The starting design is a nanobody that is modelled with all three CDR loops and part of its framework against a DUF1007 family protein from Alcaligenaceae.

Target: MPTRFLAGRRRPSLAGLFGAACLCLALRPAPAQAHPHAWIDVRSTVVLSPGGAFTAIREQWLFDELYSAAVMDGMAGDSPSGKASAQDFAAMAIENLGPYDYFTKISAGGHAVRLGQATEFTGAMQGGKLLLSFTAPLAEPVDPAARPVSYAIYDPSYFIRMMHRPEQPPAIEGAAGRACRLRVVPPDPSPEDVARAYALDRGAQAEEDLGDLFAERVHIQCE

Starting nanobody: EVQLLESGGGLVQPGGSLRLSCAASGFTFGIFAMSWVRQAPGKGPEWVSGIIGNGGSLFYADSVKGRFTISRDNSKNTLYLQMNSLRAEDTAVYYCAKVPFGSNPSSPKGYRGQGTLVTVSS

Folding the sequences together gives this model.
């Protein structure tokens, strides 16, 4: 919640003529832990077969520095050597993300397309940030020229915000000679949607797919 | 293999206090958010409280806010729930839950232990 209360000149407290202090305390943004609580910069590449079918998606997840430090501390504390590697993190992450399709929701002709198990993954540290890289096959390849295909990469529970950096938009690999392009549609949450996200900080139970309201969507268009 | 073993339940009078513990093993405890979920007789599961991996953020359902305190000790792989000012409606089986990797600590989903019974009765 953005804090726009410019009442700093009144050092209010609670009680009688202390109502201004109580009001300021009651009106200050309650949590420094406003949702989302973590950030991932995403890079994605659509992998096309020689025939132009969308067969796999390659992803890079760059975790924010605070989340990265916390994870590495936790893994090191659990290790007999007192050390953990970024590759250890990648293996753990891939194992745990597989049941959730690596937070990747693919739609083809209005139908969900599942992902298979990631087969190539690596972990690295990039300037104090964990970098997870992986490739996941589509369970069923789909042809973007035959029907509308799009995907979104997001945490359904909206604990982690996941977005492409403007400098590294989604890319396409494969099917040279086919005219394909990607169009990124940014999220457009209503004020009501934003208020629902803030309710999580006040003890609301997580909605099943709140993250969808704040996700960007990538449309694949081929001719 | 993930194991979660809850303890500390029992019979307590209204207004009393109880401290639940959850011993965790089989996973890297310090990187997973953890939660408490309770289930009263004949009711569905209800999320109670959650805590992120490093213990830096705490979350509570409105029904327990101000009365319950969640905490964790990552050096002991243990999750705690301090329950104060207990009421009859707090009677339930309390489950420790491992929140799925990267998921919201407010989620009622995840691997749960066998539970520990808390009965609040005169």
């Amino acid at each position: 919640m953005p804090t726009r209360f410019l009442a700093g000149r009144r050092r209010p407290s609670l009680a009688g003529l202390f109502g201004a202090a109580c009001l300021c305390l009651a009106l200050r943004p309650a949590p420094a832990q406003a949702h989302p609580h973590a950030w991932i910069d995403v890079r994605s590449t659509v992998v096309l077969s020689p025939g132009g079918a969308f067969t796999a998606i390659r992803e890079q997840w760059l975790f924010d520095e605070l989340y990265s430090a916390a994870v590495m501390d936790g893994m090191a504390g659990d290790s007999p050597s007192g050390k953990a590697s970024a590759q250890d993190f990648a293996a753990m992450a891939i194992e745990n993300l597989g049941p959730y399709d690596y937070f990747t929701k693919i739609s083809a002709g209005g139908h969900a397309v599942r992902l298979g198990q990631a087969t190539e993954f690596t972990g690295a540290m990039q300037g104090g940030k964990l970098l997870l890289s992986f490739t996941a096959p589509l369970a069923e390849p789909v042809d973007p020229a035959a029907r509308p295909v799009s995907y979104a990469i997001y945490d359904p529970s909206y604990f982690i915000r996941m977005m492409h950096r403007p400098e590294q938009p989604p890319a396409i690999e494969g099917a040279a000679g086919r005219a394909c392009r990607l169009r990124v549609v940014p999220p457009d949450p209503s004020p009501e949607d934003v208020a629902r996200a803030y309710a999580l900080d006040r003890g609301a139970q997580a909605e099943e797919d709140l993250g969808d309201l704040f996700a960007e969507r990538v449309h694949i268009q081929c001719e | 293999e993930v194991q979660l073993l809850e303890s500390g339940g029992g019979l307590v009078q209204p207004g009393g206090s109880l401290r639940l513990s959850c011993a965790a093993s089989g996973f890297t405890f310090g990187i997973f958010a953890m939660s408490w979920v309770r289930q009263a007789p004949g009711k569905g599961p209800e999320w109670v409280s959650g805590i992120i991996g490093n213990g830096g953020s705490l979350f509570y359902a409105d029904s327990v806010k101000g009365r319950f305190t969640i905490s964790r000790d990552n050096s002991k792989n243990t999750l705690y729930l301090q329950m104060n000012s207990l009421r009859a409606e707090d009677t339930a089986v309390y489950y420790c839950a491992k929140v799925p990797f990267g998921s919201n600590p407010s989620s009622p989903k995840g691997y749960r232990g066998q539970g520990t019974l808390v009965t609040v009765s005169s």

In CDR3, Phe101 rests against target Phe89, Ala93, Asn96 and Leu97, while Asn104 hydrogen-bonds to target His35 and Ser157. Ile31 of CDR1 lies along the target helix bearing Val71 and Met75, and Ile52 of CDR2 meets target Phe159. Numbering is sequential along each chain.

Nothing here is measured in a lab: the structures are predicted, and a computed interface score decides each effect. Each variant is built from, and compared with, the best design so far, called the parent sequence.

## Variant 1: S57Q and G102V

Ser57 in CDR2 contacts target Gln33, and Gly102 in CDR3 grazes a patch including target Phe103 and Ile160. The variant ranks far worse and cannot be placed reliably on the target. Valine may strain the loop, but the two changes are not separated.

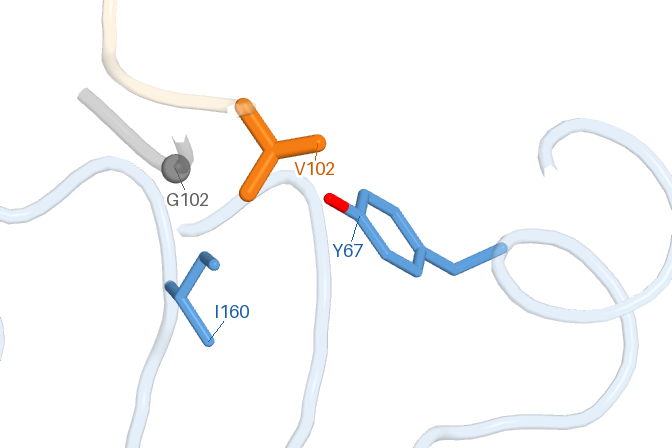
G102V overlaid on the parent's pose, with the old residue in gray, the new in orange, and target Tyr67 and Ile160 in blue. The close-ups each come from a single predicted structure, whose polar contacts are dashed; the description keeps to bonds found in a majority of the models.

## Variant 2: F27K and K98T

Phe27 in CDR1 and Lys98 at the base of CDR3 only brush target Asp78 and Asn96, respectively. Computed binding goes down sharply, leaving no trustworthy pose. Such faint contacts hardly explain this; either residue may instead support its loop's shape.

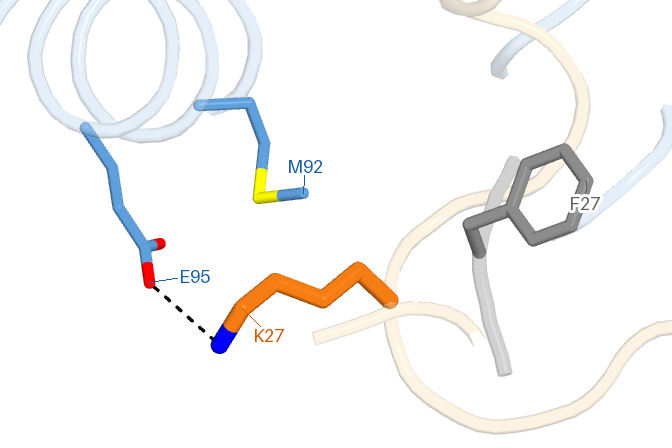
F27K beside target Met92 and Glu95.

## Variant 3: S57T and F101I

A small change next to target Gln33 accompanies replacement of the CDR3 ring lying against target Phe89 and Leu97. The pair is far inferior by the score, and its placement is uncertain. Losing the ring's broad surface is a plausible cause, though Thr57 may contribute.

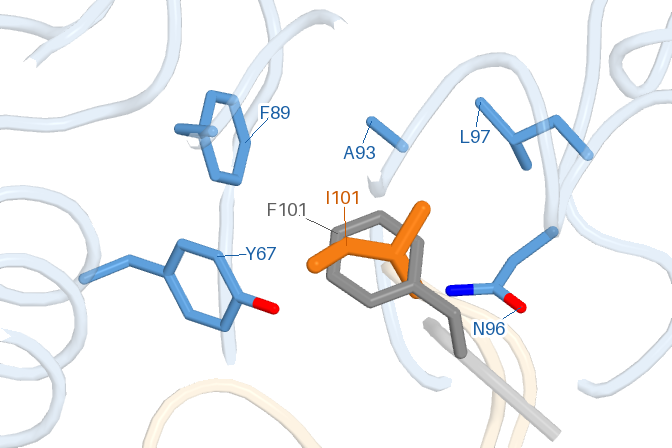
F101I among target Tyr67, Phe89, Ala93, Asn96 and Leu97.

## Variant 4: S57F

Binder Ser57, which touches target Gln33, now changes alone. The variant ranks about the same, so serine stays. Phe57 contacts target His37 instead, apparently an even trade. This tolerance casts more suspicion on the CDR3 changes in variants 1 and 3.

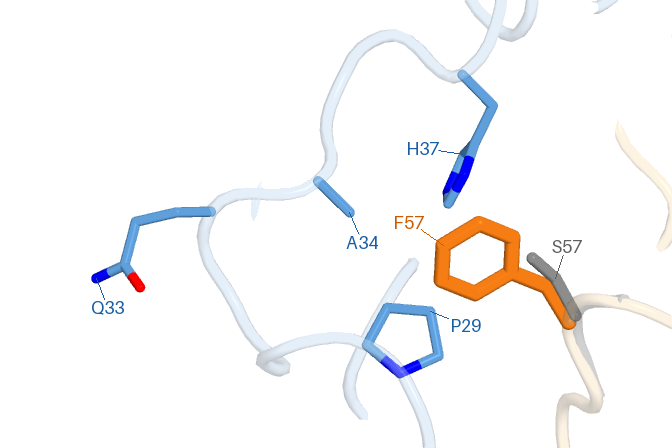
S57F near target Pro29, Gln33, Ala34 and His37.

## Variant 5: F32Y and F59L

Phe32 in CDR1 leans on target Asn96, and Phe59 in CDR2 on target His37. Changing both is predicted to diminish binding, and no dependable pose emerges. Either the added hydroxyl or the lost ring could be responsible.

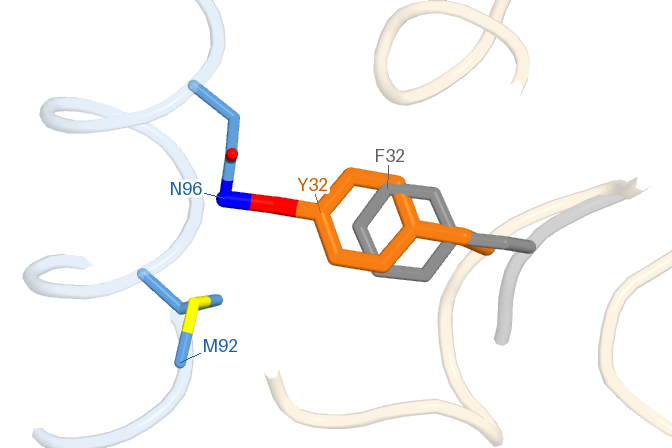
F32Y with target Met92 and Asn96.

## Variant 6: G53I

Gly53 in CDR2 makes no consistent contact with the target. With isoleucine here, computed binding goes up, and G53I joins the parent sequence. The new side chain meets target Tyr67, Ala70 and Val71, probably burying a nonpolar helix face that glycine leaves uncovered.

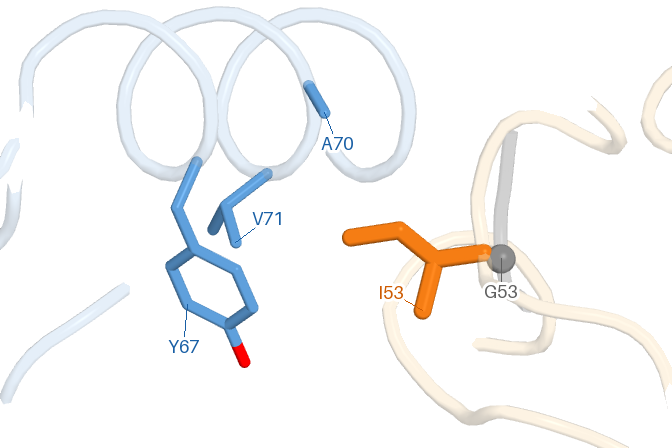
G53I with target Tyr67, Ala70 and Val71.

## Variant 7: S103M

Ser103 in CDR3 skims target Phe103, Asp155, Ser157 and Phe159. The variant ranks better and becomes the parent sequence. Met103 settles against target Tyr100, Phe103, Pro156 and Ser157. A long, flexible, nonpolar side chain likely fits these rings better than a short hydroxyl does.

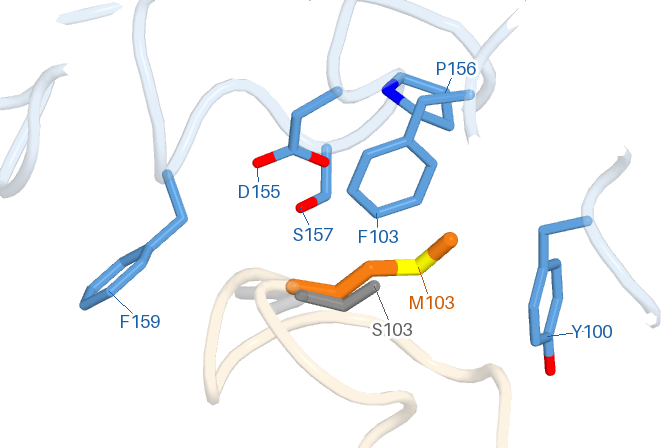
S103M amid target Tyr100, Phe103, Pro156 and Ser157.

## Variant 8: S106F

Ser106 in CDR3 hydrogen-bonds to the backbone of target Ala206 through both its backbone and its side chain. Phenylalanine is inferior by the score and is dropped. It reaches target His35 and Leu200, but both bonds disappear, as does the one from binder Asn104 to target His35. The contacts gained here and elsewhere seem not to repay those losses.

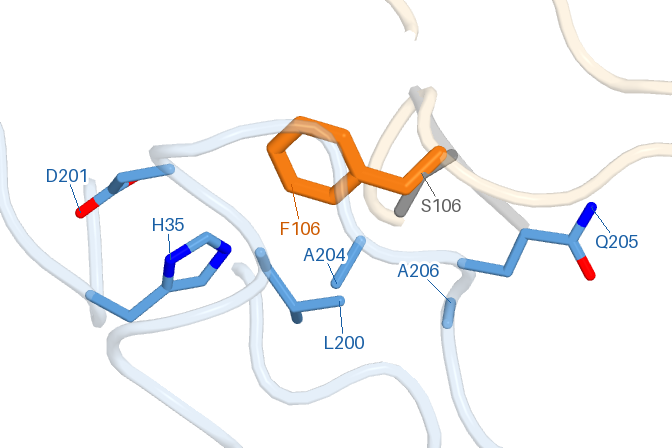
S106F near target His35, Leu200 and Ala206.

## Variant 9: G110M

Gly110, late in CDR3, has no regular partner on the target. The variant ranks far worse. Met110 finds no partner either, so the contacts do not explain the drop. The loop may need a backbone conformation that glycine adopts most easily.

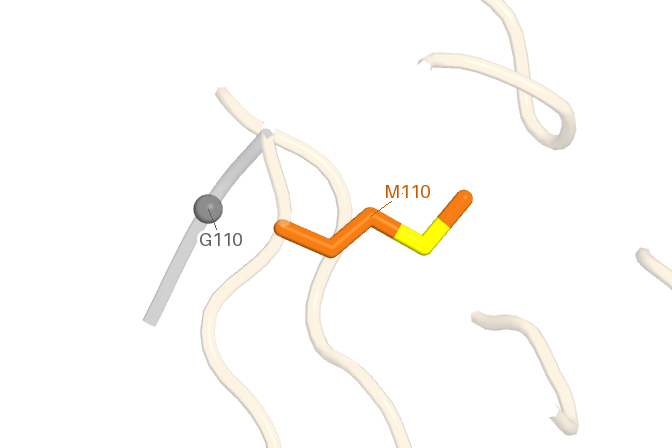
G110M, with no target residue close enough to draw.

## Variant 10: G102V and N104Y

Binder Gly102 lightly touches target residues including Tyr67 and Ile160, while binder Asn104 bonds to target His35 and Ser157. Together the changes are predicted to diminish binding greatly, with no reliable pose. Tyrosine probably cannot reproduce asparagine's compact hydrogen bonding, although valine again shares the suspicion.

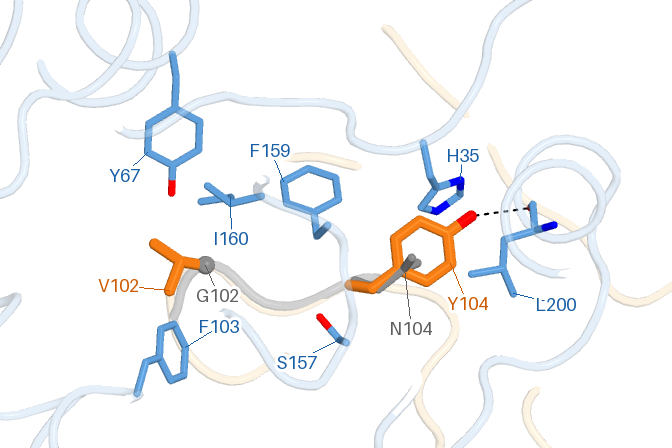
N104Y and G102V with target His35, Tyr67, Ser157, Phe159 and Ile160.

## Variant 11: F59W

The CDR2 ring resting on target His37 is enlarged. Computed binding is essentially unchanged, and the parent sequence keeps Phe59. Tryptophan retains that contact and adds target Asp201, but a mostly nonpolar ring may gain little from touching a charged residue.

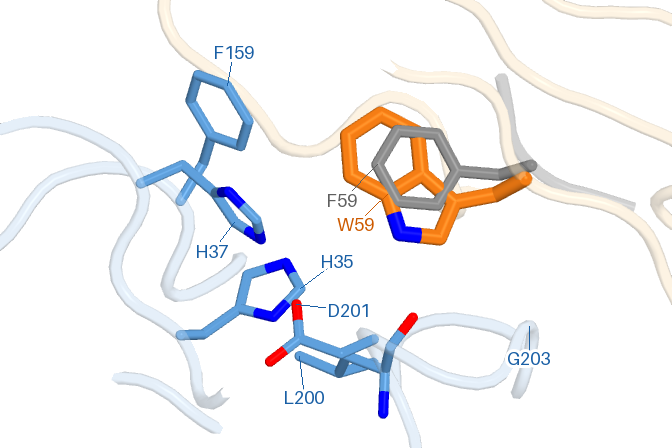
F59W near target His35, His37, Phe159 and Asp201.

## Variant 12: G110F

Binder Gly110, which lacks a lasting target contact, now receives an aromatic ring. The result is far inferior by the score and has no convincing placement. Two different bulky residues faring poorly suggests a need for glycine's small size or flexibility.

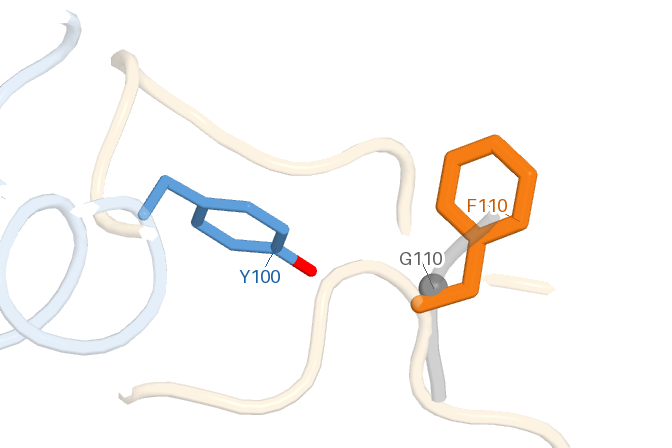
G110F overlaid on the parent's pose, near target Tyr100.

## Variant 13: F101A

Binder Phe101, currently against target Phe89, Met92, Ala93 and Leu97, is trimmed to a methyl side chain. Computed binding goes down steeply and the pose becomes uncertain. This single change points to the ring as a hydrophobic anchor, consistent with variant 3.

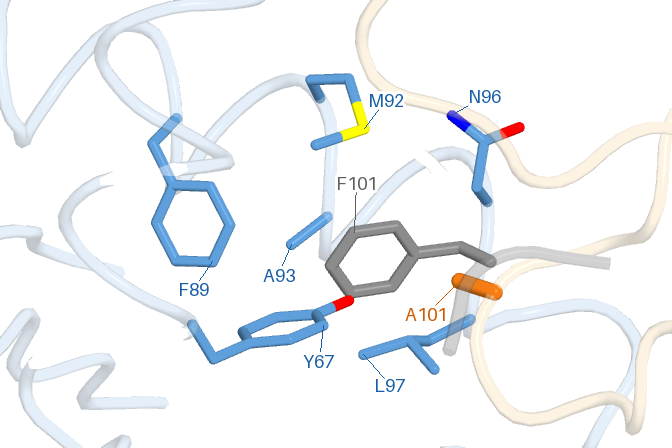
F101A overlaid on the parent's pose, among target Phe89, Met92, Ala93 and Leu97.

## Variant 14: P100V

Pro100 in CDR3 sits against target Tyr100. The variant ranks far worse, even though valine touches the same residue. The contacts offer no explanation; proline's rigid backbone may help position the neighbouring binder Phe101.

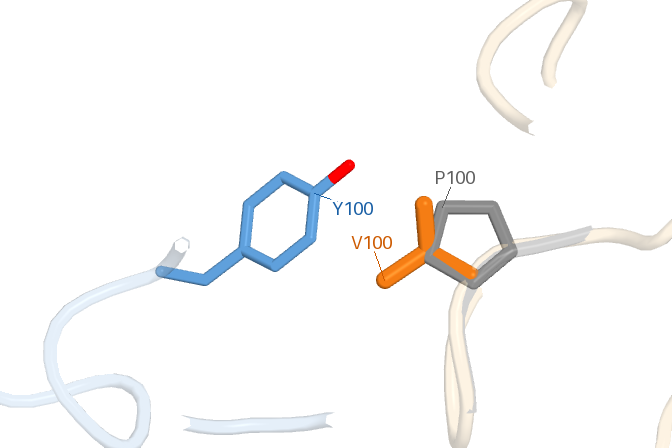
P100V beside target Tyr100.

## Variant 15: G102L and K109N

In CDR3, Gly102 grazes target Tyr67, Asp155, Phe159 and Ile160. Binder Lys109, initially salt-bridged to target Glu208, now only brushes it. The pair is predicted to boost binding, and both changes enter the parent sequence.

Leu102 nestles against target Phe63, Tyr67, Phe103 and Ile160, whereas Asn109 makes no consistent contact. Filling this hydrophobic pocket is the likelier explanation, though neither change is tested alone. Leucine branches farther from the backbone than valine, which might explain the contrast with variants 1 and 10.

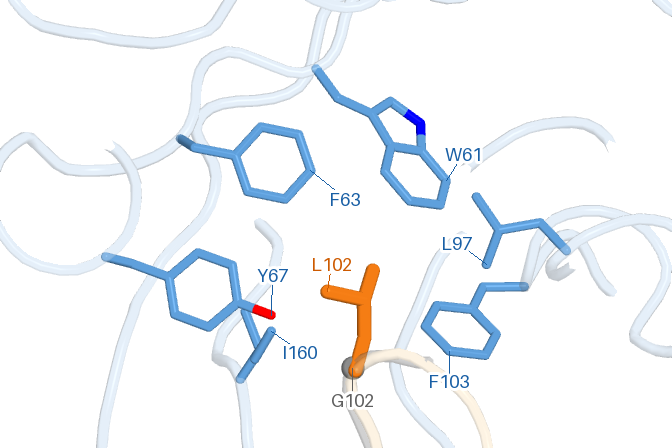
G102L among target Trp61, Phe63, Tyr67, Leu97, Phe103 and Ile160.

## Variant 16: F101Y

Binder Phe101, here contacting target Phe89, Ala93, Asn96 and Leu97, gains a hydroxyl. The variant ranks worse and is set aside. Tyr101 loses target Phe89, and more distant contacts slip, including that of binder Ile31 with target Val71. The polar tip probably fits poorly in this nonpolar site and shifts the nanobody.

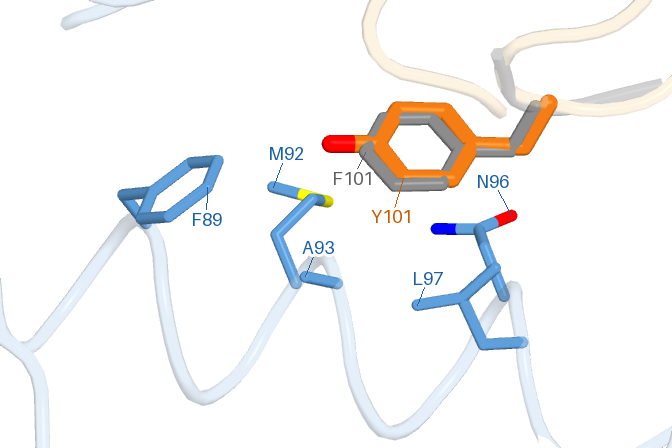
F101Y with target Phe89, Met92, Ala93, Asn96 and Leu97.

## What this target wants

The best design overall is variant 15, which carries G53I, G102L, S103M and K109N. It ranks far better than the start, and its interface is predicted with confidence.

Final nanobody: EVQLLESGGGLVQPGGSLRLSCAASGFTFGIFAMSWVRQAPGKGPEWVSGIIINGGSLFYADSVKGRFTISRDNSKNTLYLQMNSLRAEDTAVYYCAKVPFLMNPSSPNGYRGQGTLVTVSS

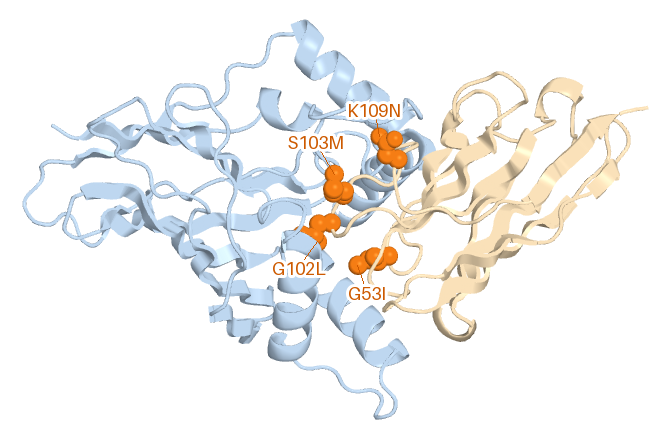
The final complex, with the target in pale blue, the binder in pale orange, and side chains that differ from the start as orange spheres.

The predictions favor a hydrophobic run in the binder's CDR3: phenylalanine at 101, methionine at 103 and, on the evidence of a paired change, leucine at 102. Isoleucine at 53 extends this coverage onto the target's Tyr67 helix. Beside these, the predictions favor compact polar residues, Asn104 and Ser106, which hydrogen-bond to the target's loops.

Binder positions 57 and 59 accept the larger aromatics tried without predicted gain. The changes to avoid are shrinking or hydroxylating Phe101, trading the hydrogen-bonding residues for bulky rings, and replacing Pro100 or Gly110, which probably hold CDR3 in shape.